# Nanobody design against a multi-ubiquitin domain-containing protein

Target, an Actinomycetes multi-ubiquitin domain-containing protein: MTTQQDLAAASKKKDRKMTITIDSKKYTVRDDDWEARALLLLAGLDPAEYDLAQIKRNGTLKRFKDRQIVKVEDGDEFESVKQDGPVA

Starting nanobody, numbered sequentially along its chain: EVQLVESGGGLVQPGGSLRLSCAASGFTSRTVDRIGWVRRAPGKGEELVARIRLGTGLTYYADSVKGRFTISADISKNTAYLQMNSLRVEDTAVYYCARFGLTEGGDLLPDIWGQGTLVTVSS

This is the structural model for those sequences.
Amino acid sequence: MTTQQDLAAASKKKDRKMTITIDSKKYTVRDDDWEARALLLLAGLDPAEYDLAQIKRNGTLKRFKDRQIVKVEDGDEFESVKQDGPVA
Amino acid sequence: EVQLVESGGGLVQPGGSLRLSCAASGFTSRTVDRIGWVRRAPGKGEELVARIRLGTGLTYYADSVKGRFTISADISKNTAYLQMNSLRVEDTAVYYCARFGLTEGGDLLPDIWGQGTLVTVSS
């Protein structure tokens, strides 16, 4: 009994599934760490045209660079931001 | 140059409704991607109330207004609307329309502001 339980515990650390949103669409993910560009690709978005941003508690958007590691938690909400230059 | 023209606002009783409008003009439609409302009450900080992405209709709402406020857009007029229903005394504030732009730090924040519209909810 104990031996079977020990083997099961040692074999899996990736057992958590999380639901996040990107542009209000839900995605199921299992990894905690994602490059921002990987999350864009998951949502079908071209990282050359879009940046990933996370919706903060105050509703503002914090943008990530393409290769920046995003720590994903269940319920996290993201939006895409079109890459435009500053308004002159 | 970019201008935001606001309309709406006023005095209503609790439970009442108001509709705010915000029209963007002065440049191509590609330079106004997200419009929203930020409200400010005396002695309080700013609160982002709602935001809409004009091209897609993607919306954001503060928890304090979900289910009561609806933001919408007429893309052909570069205009956003905020329908405020079931108003409460705590909704009393100056409501500023804002365009959201990308900062040097990479955040998307209000960078063009309207003149502000007073909304007073009082019996």

All structures and binding outcomes here are computed predictions, unconfirmed by measurement.

## Variant 1

Q: The starting binder, our first incumbent, has no reliable pose from which to read contacts. What does changing its T to I at position 31 (CDR1) and L to I at position 58 (CDR2) do to the complex's strength?

A: It is predicted to weaken it. The pose stays uncertain, so contacts cannot explain why.

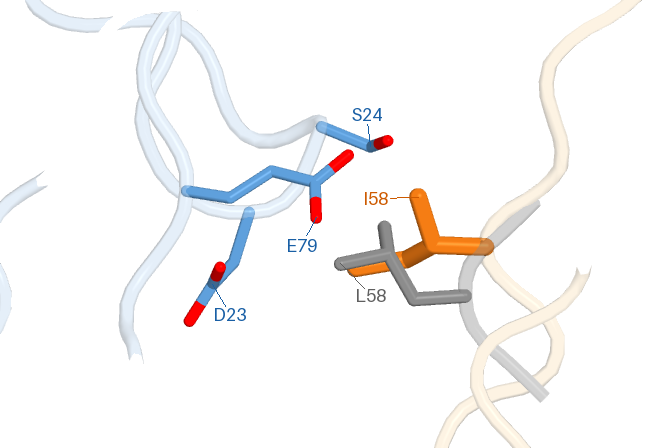
L to I at position 58 near target D23, S24 and E79, with the old side chain gray, the new orange and target residues blue. Here and below, any dashes link polar atoms that lie close in one sampled model; some don't hold up in repeat predictions, and the text doesn't count them.

## Variant 2

Q: Does R to W at position 51 (CDR2), which has no assignable contacts, weaken or strengthen the binder's grip?

A: It weakens the predicted grip. An aromatic ring replaces a positive charge, but no dependable pose reveals why that matters.

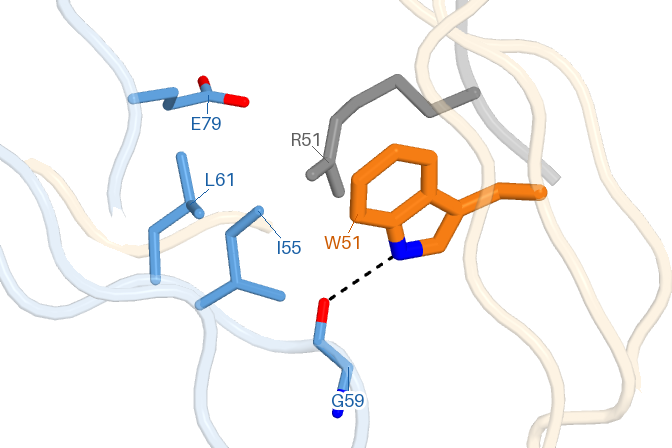
R to W at position 51 near target I55, G59, L61 and E79.

## Variant 3

Q: With the old contacts again unknown, do R to E at position 30 (CDR1), R to I at position 99 and G to W at position 106 (both CDR3) favour or disfavour binding?

A: They disfavour predicted binding. The binder's placement remains unresolved, and so does the cause.

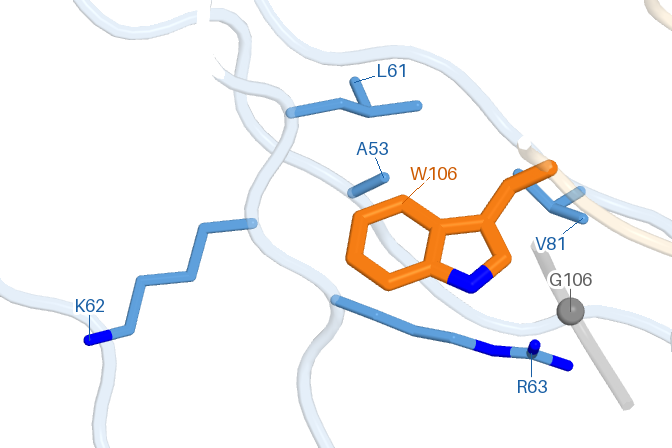
G to W at position 106 near target L61, K62 and R63, with the old binder laid onto the new pose.

## Variant 4

Q: Would R to Y at position 30, R to T at position 34 (both CDR1) and L to R at position 102 (CDR3), all without established contacts, be a gain or a loss for binding?

A: A predicted loss, with no trustworthy pose to explain it. The starting design remains the incumbent.

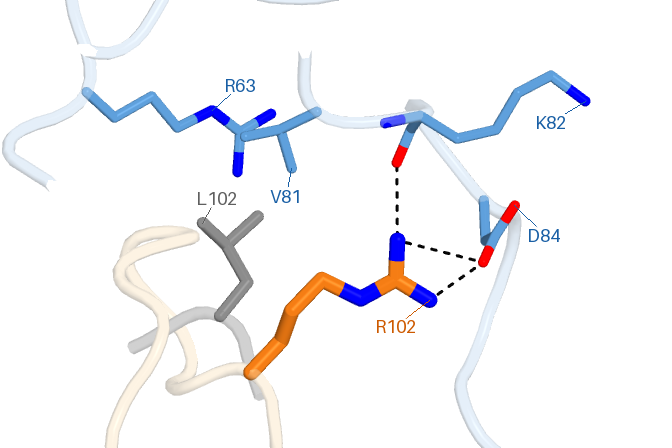
L to R at position 102 near target R63, V81, K82 and D84.

## Variant 5

Q: What do R to I at position 34, R to Q at position 53 and G to N at position 55 (the last two in CDR2), all without established contacts, do to the complex's strength?

A: They are predicted to strengthen it greatly, and this variant becomes the incumbent. A confident pose appears, in which binder Q53 hydrogen-bonds to target E79 and the backbone of target S80. Binder N55 rests against target K82, and binder I34 grazes target L61. Removing two arginines may ease repulsion from this lysine- and arginine-rich surface, but no change can be credited alone.

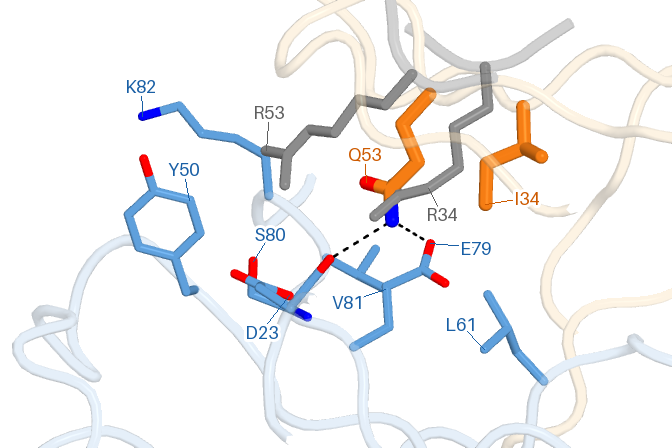
R to Q at position 53 and R to I at position 34 near target L61, E79, S80 and K82.

## Variant 6

Q: Binder Q53 hydrogen-bonds to target E79 and S80, while binder T31 and L54 make no lasting contact. Do T to I at position 31, Q to R at position 53 and L to A at position 54 weaken or strengthen the grip?

A: They greatly weaken the modelled grip, and the pose becomes uncertain. Arginine may be too long to reproduce glutamine's hydrogen bonds, though the other changes could contribute.

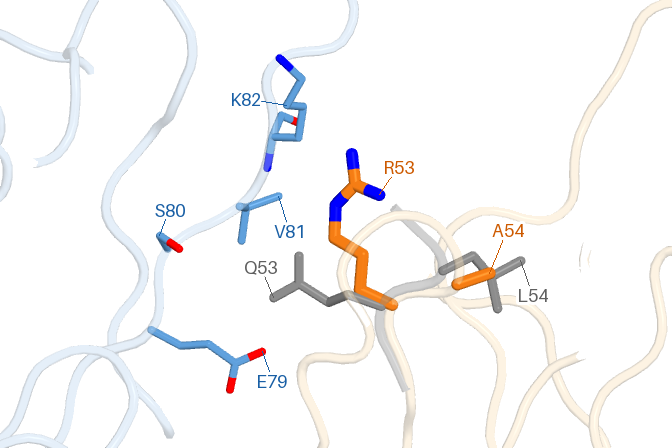
Q to R at position 53 and L to A at position 54, overlaid on the earlier pose near target E79 through K82.

## Variant 7

Q: In CDR3, binder G106 pairs its backbone with that of target R63, and binder D107 brushes target K56, L61 and K62. Do G to M at position 106 and D to K at position 107 favour or disfavour binding?

A: They strongly disfavour predicted binding, leaving no reliable pose. Methionine may disturb a backbone shape that glycine allows, and the new lysine may repel the target's lysines.

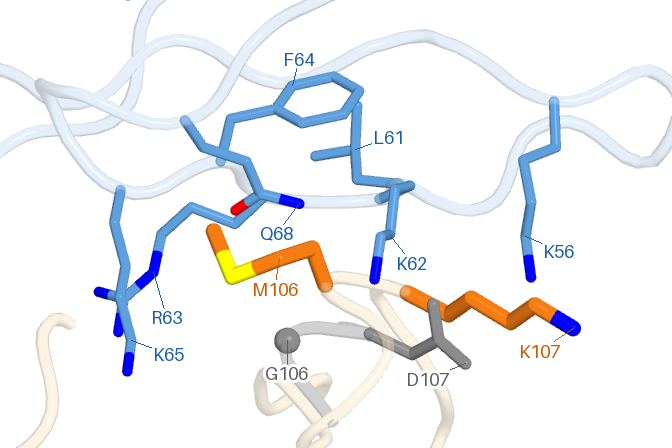
D to K at position 107 and G to M at position 106, overlaid on the earlier pose near target K56, K62 and R63.

## Variant 8

Q: Binder I34 only grazes target L61. Would I to V at position 34 be a gain or a loss for binding?

A: A predicted loss. Valine, one carbon smaller, has no steady contact. Target V81 trades binder L108 for binder V32, and binder L58 meets target E79. Isoleucine's extra bulk may help seat the surrounding loops.

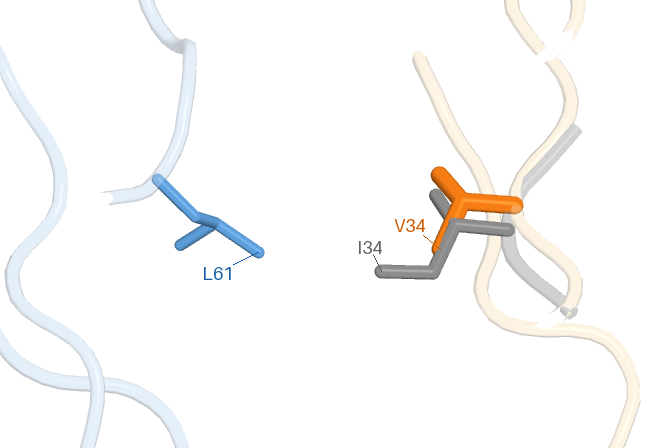
I to V at position 34 near target L61.

## Variant 9

Q: Binder Q53 hydrogen-bonds to target E79 and S80, and binder D107 brushes target K56, L61 and K62. What do Q to V at position 53 and D to W at position 107 do to the complex's strength?

A: They are predicted to weaken it greatly, and no clear pose survives. Valine's side chain cannot hydrogen-bond, and tryptophan removes a negative charge near target lysines. Either could be responsible.

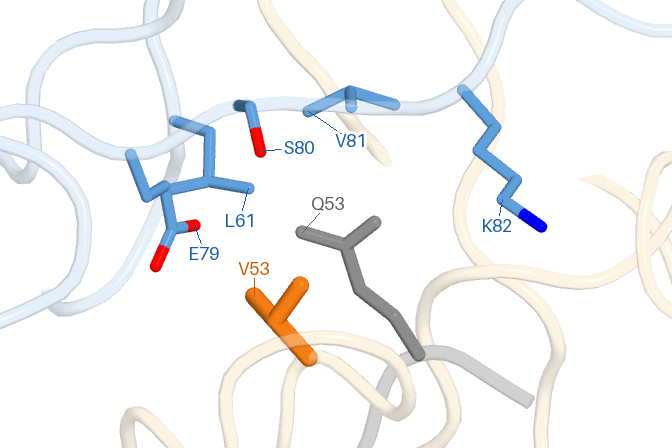
Q to V at position 53 near target E79, S80 and V81.

## Variant 10

Q: Binder L102 lies against target R63. Does L to D at position 102 weaken or strengthen the grip?

A: It strengthens the predicted grip, giving a new incumbent. Binder D102 forms a salt bridge with target R63. That charge pairing apparently outweighs the lost packing of binder F100 against target T60 and binder L108 against target V81.

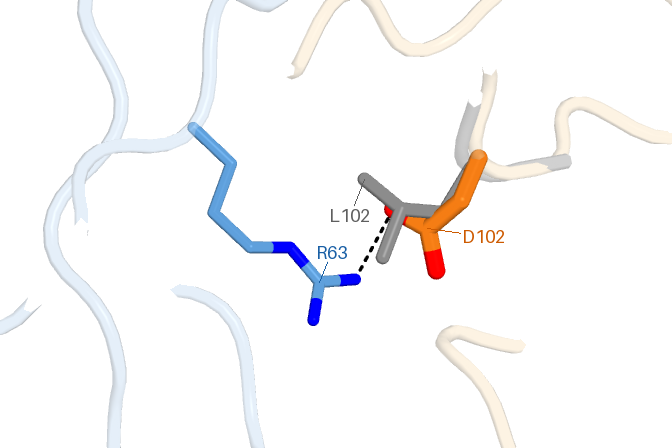
L to D at position 102 near target R63.

## Variant 11

Q: Binder V32 has no steady contact, binder D107 now forms a salt bridge with target K56, and binder L109 touches target T60. Do V to M at position 32, D to Y at position 107 and L to Y at position 109 favour or disfavour binding?

A: They disfavour predicted binding. Binder M32 reaches from CDR1 to target R63 and V81 through D84. Binder Y107 and Y109 touch target K62 and T60 respectively, while binder framework residue L48 leaves T60. The added packing probably fails to repay the lost salt bridge.

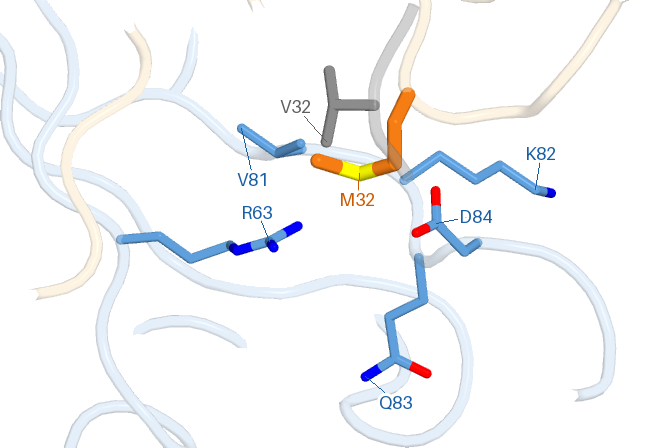
V to M at position 32 near target R63 and V81 through D84.

## Variant 12

Q: Binder Q53 hydrogen-bonds to target E79 and S80 and rests against target V81. Would Q to I at position 53 be a gain or a loss for binding?

A: A large predicted loss, with no dependable pose. This lone change isolates glutamine's importance. Its amide's hydrogen bonds likely anchor CDR2 in a way a branched hydrocarbon cannot.

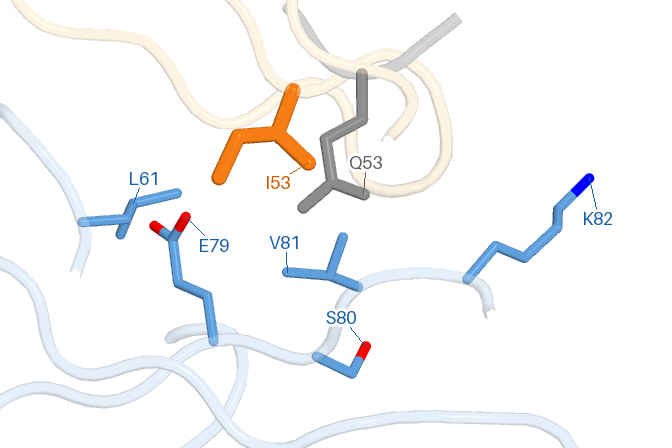
Q to I at position 53 near target E79, S80 and V81.

## Variant 13

Q: Binder Q53 engages target E79 through V81, binder D107 pairs with target K56, and binder L108 holds target L61 by packing and backbone hydrogen bonding. What do Q to I at position 53, D to W at position 107 and L to E at position 108 do to the complex's strength?

A: They greatly weaken the modelled complex, whose pose becomes uncertain. Isoleucine at 53 does that alone, so the other changes cannot be judged.

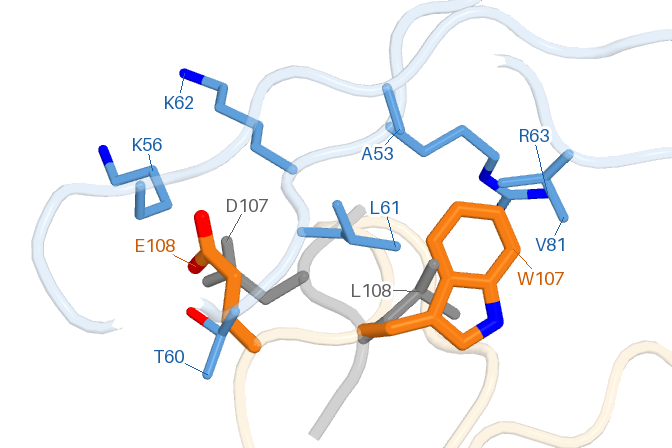
D to W at position 107 and L to E at position 108 near target K56, L61 and K62.

## Variant 14

Q: Binder R51 forms a salt bridge with target E79, hydrogen-bonds to the backbone of target G59 and lies against target L61. Does R to K at position 51 weaken or strengthen the grip?

A: It greatly weakens the predicted grip, leaving no clear pose. Lysine keeps the charge, so arginine's reach and broad guanidinium group are probably needed to span these partners.

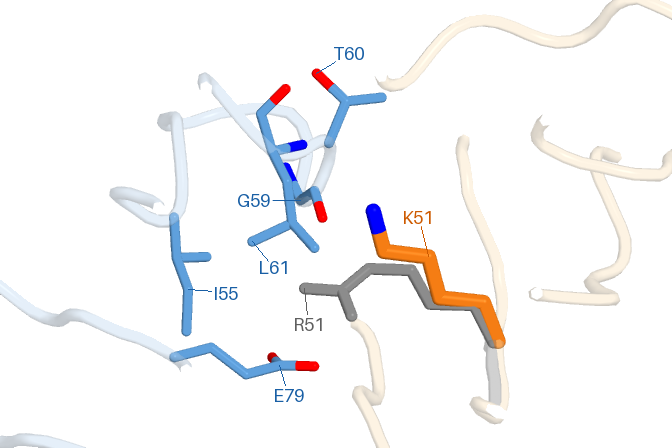
R to K at position 51, overlaid on the earlier pose near target G59, L61 and E79.

## Variant 15

Q: Binder L58 touches target D23 and E79, and binder D102 forms a salt bridge with target R63. Do L to I at position 58 and D to W at position 102 favour or disfavour binding?

A: They favour predicted binding, and both enter the incumbent. Binder W102 lies across target L61, R63 and V81, binder I58 keeps only target E79, and binder L109 leaves target T60. Broad aromatic packing plausibly outweighs the salt bridge, although neither change is tested alone.

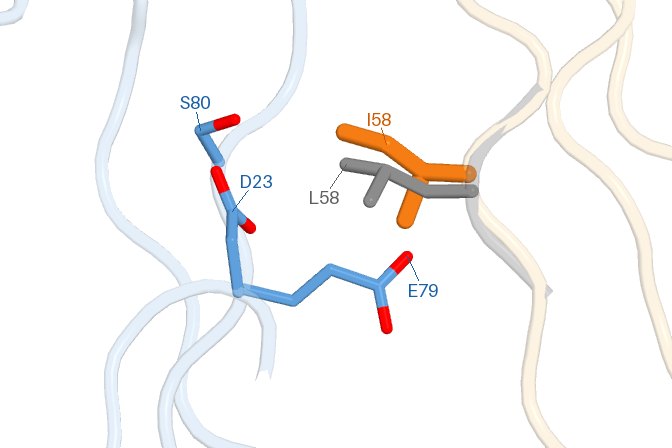
L to I at position 58 near target D23, E79 and S80.

## Variant 16

Q: Binder W102 covers target L61, R63 and V81, and binder G106 pairs with the backbone of target R63. Would W to V at position 102 and G to Q at position 106 be a gain or a loss for binding?

A: A large predicted loss, without a reliable pose. Valine may be too small to cover that patch, and glutamine may strain the backbone pairing.

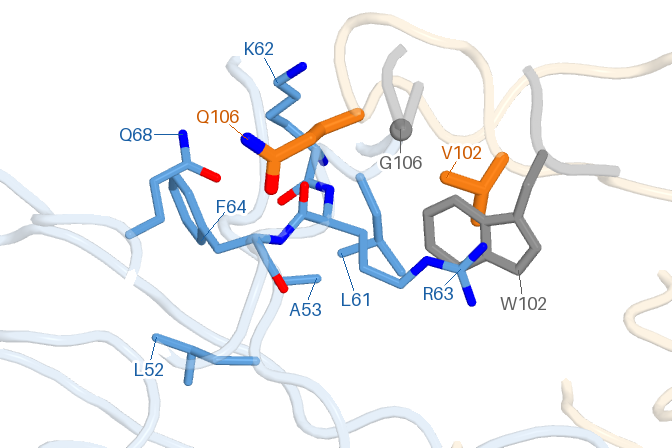
G to Q at position 106 and W to V at position 102, overlaid on the earlier pose near target L61, K62 and R63.

## Variant 17

Q: Binder V32 meets target D84 through packing and backbone hydrogen bonding, binder R51 engages target G59, L61 and E79, and binder N55 grazes target K82. What do V to D at position 32, R to T at position 51 and N to S at position 55 do to the complex's strength?

A: They are predicted to weaken it greatly, and the pose becomes uncertain. Losing arginine is the likeliest cause, given variant 14, though aspartate may also repel target D84.

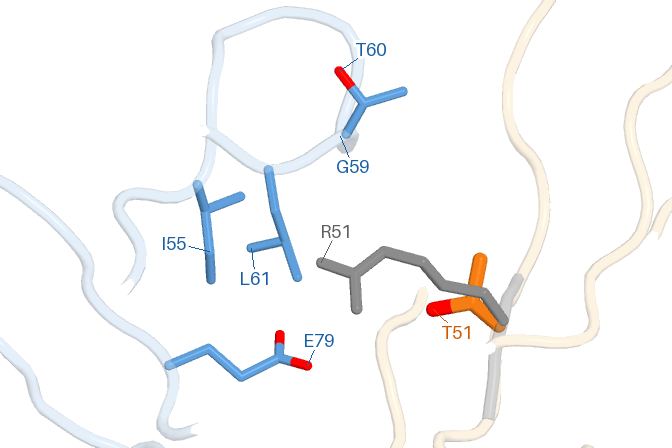
R to T at position 51, overlaid on the earlier pose near target G59, L61 and E79.

## What the predictions favour

Variant 15 is the best design, predicted to bind far better than the start. It carries the new residues I34, Q53, N55, I58 and W102.

Its sequence: EVQLVESGGGLVQPGGSLRLSCAASGFTSRTVDIIGWVRRAPGKGEELVARIQLNTGITYYADSVKGRFTISADISKNTAYLQMNSLRVEDTAVYYCARFGWTEGGDLLPDIWGQGTLVTVSS

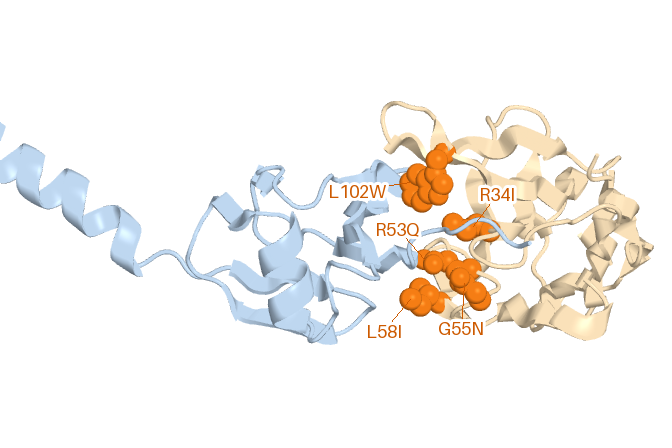
The final complex, with the target pale blue, the binder pale orange and side chains that differ from the start as orange spheres.

In CDR2, the predictions favour arginine at 51 and glutamine at 53, both engaging target E79 and target backbone. Binder L48, T56, I58 and Y60 add packing around them, while binder V32 meets target D84.

In CDR3, they favour binder G106 and L108 pairing with the target strand at R63 and L61, and aspartate at 107 facing target K56. Position 102 does well with aspartate against target R63, and better with tryptophan when accompanied by binder I58.

The clearest changes to avoid are replacing binder R51, even with lysine, making position 53 hydrophobic, and trimming I34 to valine. Replacing binder G106 or D107 also looks unfavourable, though that evidence comes only from combined changes.